# Substitutions at the interface of a minibinder with GreA

Target, the bacterial transcription elongation factor GreA: MPRVPITKEGFERLKIELQRLQRDERPMVIRAIEEARSHGDISENAEYEAAKEKQAMIEGRIQDLCQKMGECEIVEPSDNDNGRAIFGSTVVVEDTETGEVTSYRLVGPYEADVQSGTISVVSPLGKALIGKEEGEEIRVQTPKGVRNIEVLEIRN

Starting design, a 66-residue minibinder: GDDEELTPEEREEVAEILKEYIEQIAKEYGEDLADRLRREARYVMSLIFTRKEAKRILRQFENYLV

The site has two parts. A GreA helix presents Met57 and Gly60 beside the charged Arg61, Asp64, Lys68 and Glu71, and faces binder helix 2. A loop-rich GreA surface, including Ala112 to Gln115, Val122 to Lys127, Pro143 and Lys144, meets binder helices 1 and 3.

All structures and effects on binding are computed, and none has been tested experimentally. Each mutant is made from and compared with the running best, initially the starting design.

## Helices 1 and 3 against the loop-rich surface

Relative to the running best, E28D with E62N is predicted to give a far poorer binder of GreA. Binder Glu28 originally rests against target Pro124 and pairs with Lys127, while Glu62 forms a salt bridge with target Lys144. Both substitutions shorten the side chain and one removes a charge, plausibly disrupting these pairs. The mutant cannot be placed reliably, and the two effects are not separable.

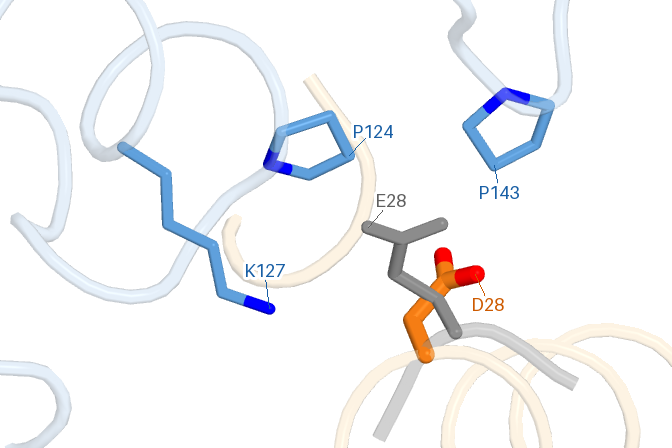
E28D near target Pro124, Lys127 and Pro143, with the old side chain gray, the new one orange and target residues blue. In every panel, a dashed line is a polar contact in that particular model; only those that persist from model to model count as bonds in the text.

With E62R, predicted affinity worsens sharply. Arginine puts a positive charge where glutamate pairs with target Lys144, so repulsion is a likely cause, although no dependable model of the complex confirms it.

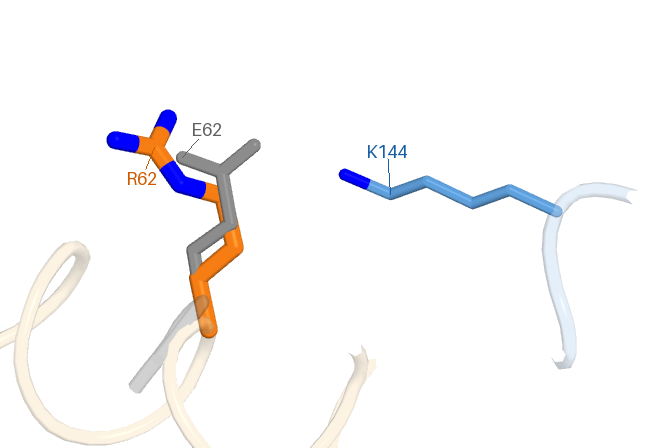
E62R beside target Lys144.

Following R59T with Y64R, computed affinity decreases, and the binding mode becomes uncertain. In the running best, binder Arg59 hydrogen-bonds to target Gln115, while Tyr64 only grazes target Pro109, Tyr110, Ser123 and Pro124. Either the shorter side chain at 59 or the new charge at 64 could be responsible.

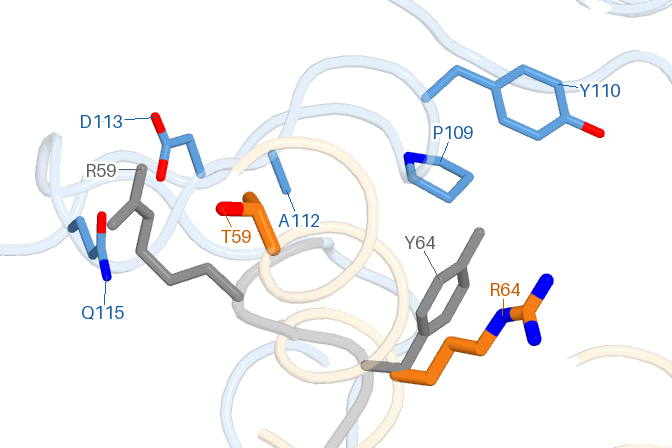
R59T and Y64R with target Pro109, Tyr110, Ala112, Asp113 and Gln115.

Under L65F, expected affinity moves steeply downward. Binder Leu65 makes a nonpolar contact with target Pro143. A larger, rigid ring may not fit there, though the mutant yields no reliable pose to inspect.

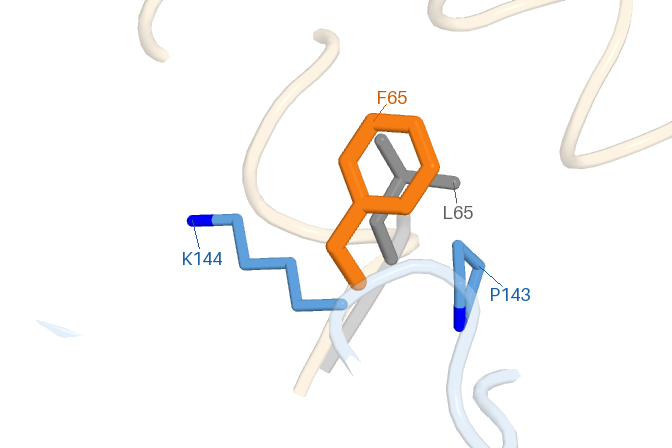
L65F near target Pro143 and Lys144.

Predicted affinity after L65I stands below that of the running best, again without a well-defined complex. Isoleucine matches leucine in size but branches nearer the backbone. Together with L65F, this suggests that shape matters against target Pro143, beyond hydrophobicity alone.

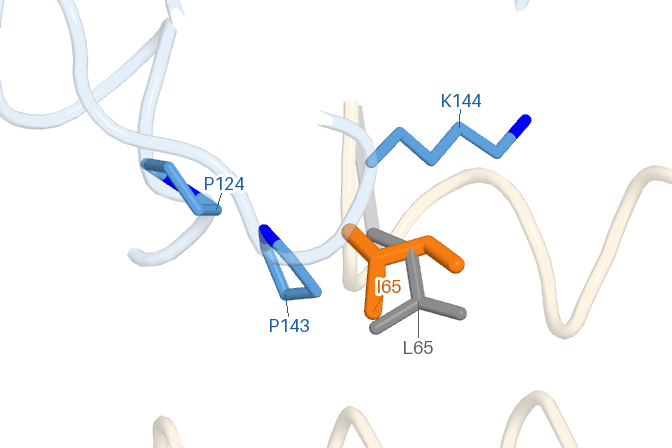
L65I with target Pro124, Pro143 and Lys144.

## Helix 2 opposite target Met57

Y43I is predicted to give a binder about equivalent to the running best. Binder Tyr43 lies against target Met57 and Gly60, whereas isoleucine makes no persistent contact. The ring's packing therefore seems to contribute little in this background.

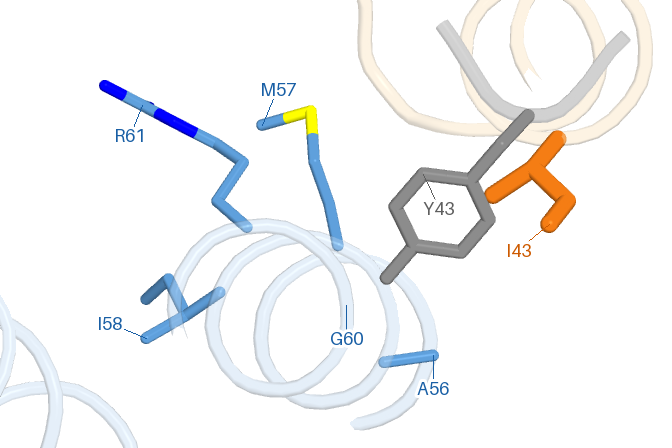
Y43I opposite target Met57, Gly60 and Arg61.

With Y43W, modeled affinity is roughly maintained. The larger ring keeps the contact with target Met57 and exchanges Gly60 for Arg61, apparently an even trade. The starting design remains the running best.

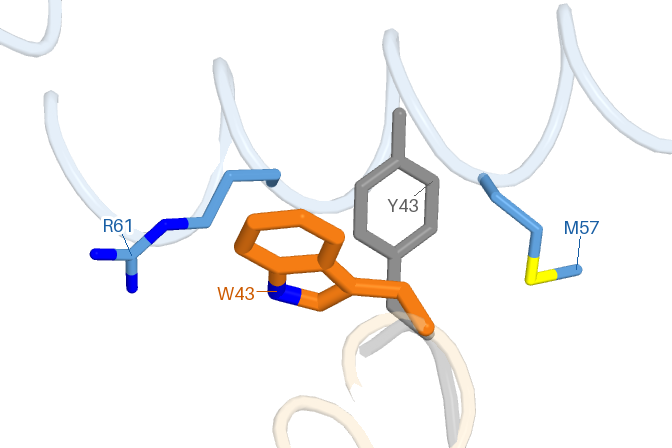
Y43W with target Met57 and Arg61, the old binder superposed on the new pose.

## Contacts with the target backbone

Following Y29W, predicted affinity decreases greatly. Binder Tyr29 leans on target Val122 and hydrogen-bonds to the backbone of Val122 and Ser123. Tryptophan is bulkier and lacks the hydroxyl, and either difference could matter, but the mutant's placement is unresolved.

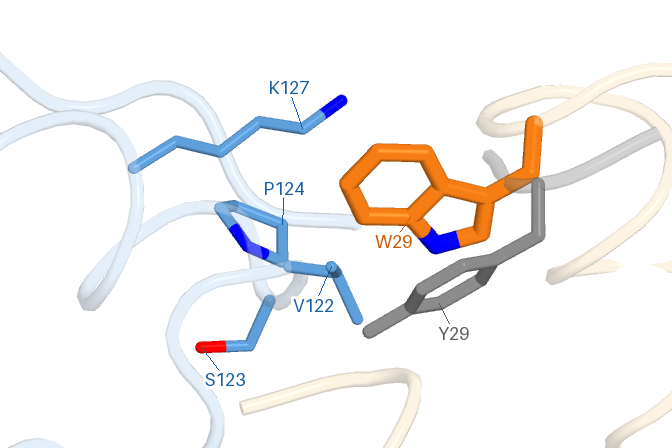
Y29W near target Val122, Ser123, Pro124 and Lys127.

Under N63F, computed affinity moves far downward. The amide of binder Asn63 hydrogen-bonds to the backbone of target Ala112 and Val114. Phenylalanine cannot make those bonds and may crowd this stretch of backbone, though no trustworthy pose is available.

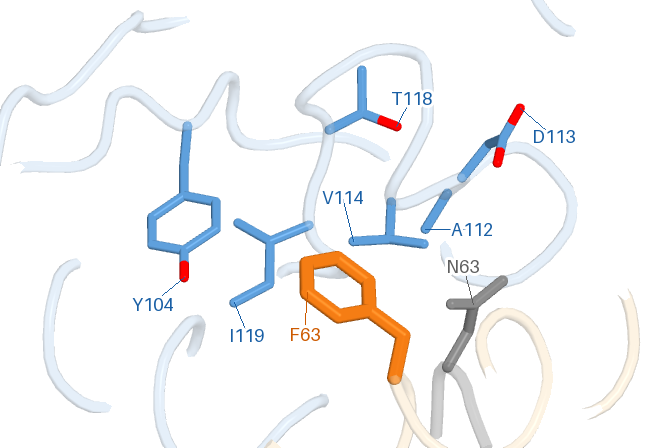
N63F among target Tyr104, Ala112, Asp113, Val114, Thr118 and Ile119.

## The target helix and the segment around Asp113

Predicted affinity after S46G with R59T stands far above that of the running best. Binder Ser46 has no stable target contact, while Gly46 just reaches target Met57. Thr59 gives up arginine's hydrogen bond and sits against target Asp113 and Gln115. Elsewhere, binder Val44 gains contact with target Arg61, and Leu47 with target Lys54 and Ile58, while Glu62 loses its packing against target Lys144.

Smaller side chains may let the helices settle closer. R59T also occurs in the poorer mutant with Y64R, and neither S46G nor R59T is tested alone, so the gain belongs to the pair. Both are carried forward.

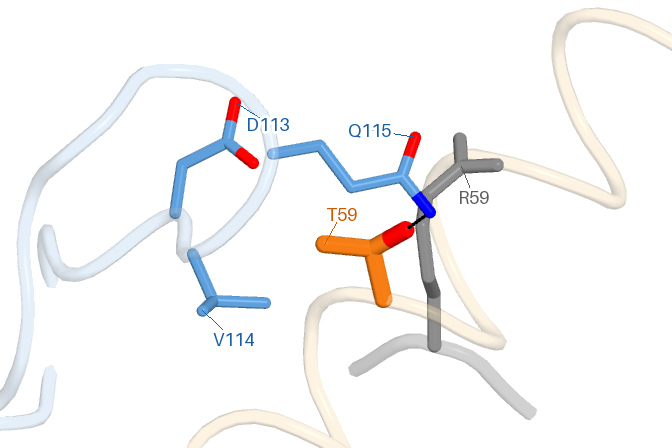
R59T beside target Asp113, Val114 and Gln115.

Relative to this new running best, V44L is predicted to make a better binder. Both side chains contact target Arg61, but the longer leucine may cover more of that arginine's aliphatic stem. Leu44 is retained.

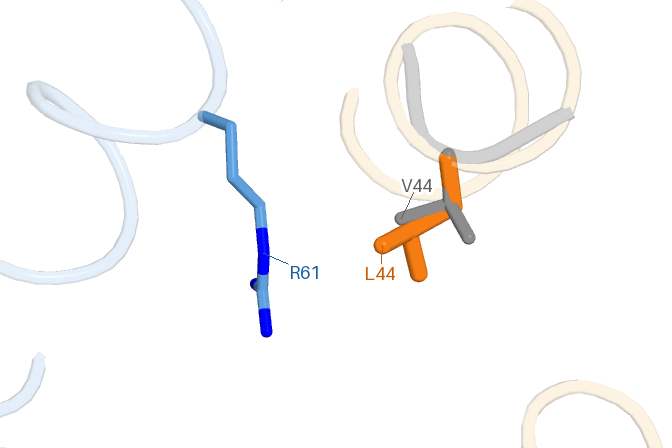
V44L beside target Arg61.

With E40W, expected affinity worsens severely, and no reliable complex emerges. In the running best, binder Glu40 forms salt bridges with target Arg61 and Lys68. A bulky, neutral indole can replace neither, which probably accounts for the loss.

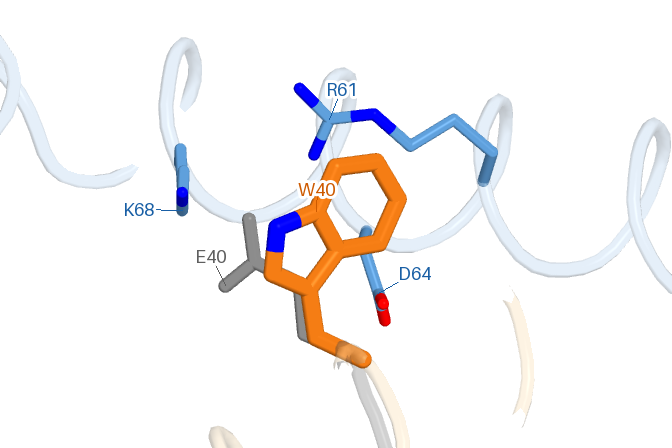
E40W with target Arg61, Asp64 and Lys68, the mutant superposed on the earlier design's pose.

Following Y43E with L47G, modeled affinity decreases greatly. In the running best, binder Tyr43 covers target Met57, Gly60, Arg61 and Asp64, and Leu47 covers target Lys54, Met57, Ile58 and Arg61. Glu43 holds no lasting contact, and Gly47 merely brushes target Glu53. Salt bridges from binder Arg39 to target Asp64 and from binder Glu40 to target Arg61 also disappear. Stripping this nonpolar patch is the likely cause, with each substitution's share unknown.

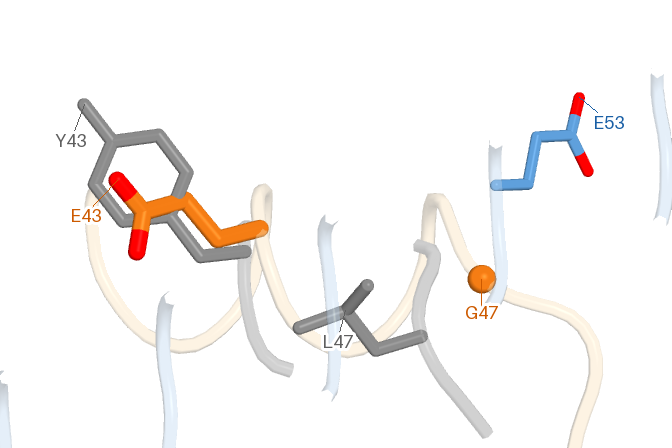
Y43E and L47G with target Glu53, the old binder superposed on the new pose.

Under T59S, predicted affinity hardly moves. Serine keeps threonine's contact with target Gln115 and adds hydrogen bonds to Asp113 and the backbone of Val114 and Gln115. Binder Glu62 also gains contacts, but Glu28 and Tyr29 lose their packing against target Pro124 and Val122, respectively. These changes may cancel, and Thr59 stays.

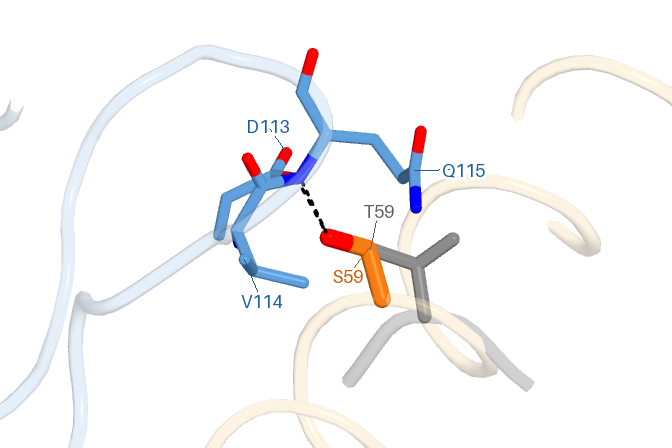
T59S with target Asp113, Val114 and Gln115.

Computed affinity after R39A stands below that of the running best. Alanine removes the salt bridge from binder Arg39 to target Asp64 and supplies no steady contact of its own. Binder Glu40 also replaces Tyr43 against Asp64, bringing two acids together, which may add to the cost.

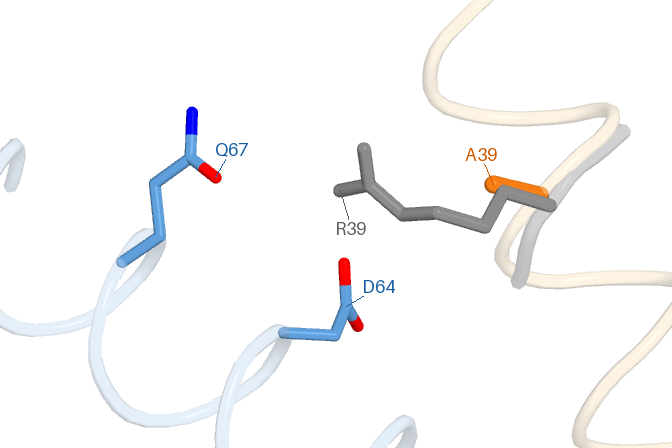
R39A near target Asp64 and Gln67.

## The end of helix 3

Relative to the running best, N63A is predicted to make a better binder. Alanine loses asparagine's hydrogen bonds to the target backbone but still nestles against target Ala112 and Asp113. Binder Thr59 gains a hydrogen bond to target Asp113, plus packing and a backbone-to-backbone hydrogen bond with Val114. A few contacts lapse, including the bond from binder Tyr29 to the backbone of target Val122. Taken with N63F in the starting background, this suggests that a small residue lets helix 3 seat better. Ala63 is carried forward.

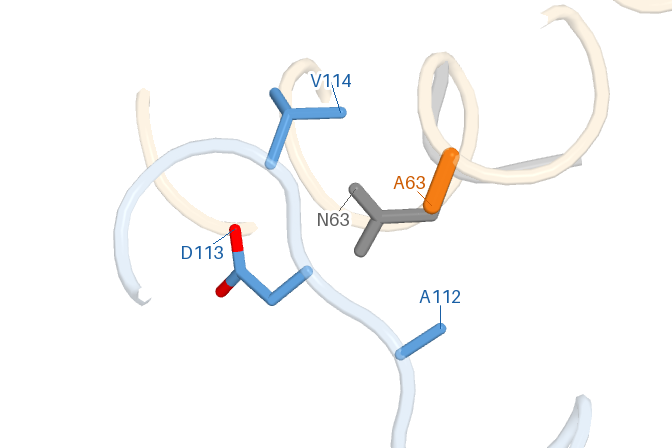
N63A beside target Ala112, Asp113 and Val114.

With R39K and Y64R, predicted affinity worsens sharply. Binder Arg39 only skims target Asp64 in the running best, and Lys39 has no consistent contact. Arg64 keeps the same marginal contacts as tyrosine, while binder Glu28 loses its packing against target Pro124 and Pro143. The local contacts do not explain so large a drop. Both mutants containing Y64R fare poorly, which casts suspicion on it without isolating it.

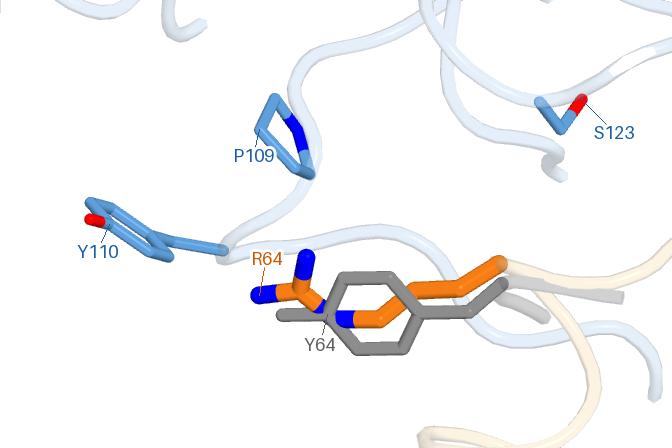
Y64R near target Pro109, Tyr110 and Ser123.

## The interface as a whole

The best design of the series carries V44L, S46G, R59T and N63A. Its interface is modeled with confidence, and it is predicted to bind far better than the starting design.

Final sequence: GDDEELTPEEREEVAEILKEYIEQIAKEYGEDLADRLRREARYLMGLIFTRKEAKRILTQFEAYLV

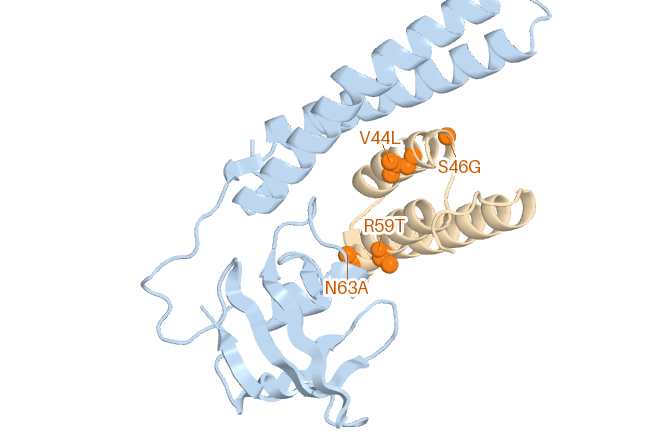
The final complex, with GreA pale blue, the binder pale orange and side chains that differ from the start as orange spheres.

Against the GreA helix, the predictions favor a nonpolar patch bordered by complementary charges. Binder Tyr43, Leu44 and Leu47 together cover target Met57, Ile58 and Arg61, with glycine at binder position 46. Position 43 tolerates other large nonpolar residues, at least in the starting background. Binder Glu40 pairs with target Arg61 and Lys68, Arg36 pairs with target Glu71, and arginine is preferred to alanine at 39, near target Asp64.

Against the loop-rich surface, the predictions favor compact side chains facing target Ala112 to Gln115: threonine or serine at 59 and alanine at 63. They also favor keeping binder Glu28 by target Pro124, Tyr29 on target Val122, Glu62 paired with target Lys144, and Leu65 on target Pro143. They disfavor tryptophan at 29 or 40, phenylalanine at 63 or 65, isoleucine at 65, charge reversal at 62, joint loss of the nonpolar side chains at 43 and 47, and possibly arginine at 64.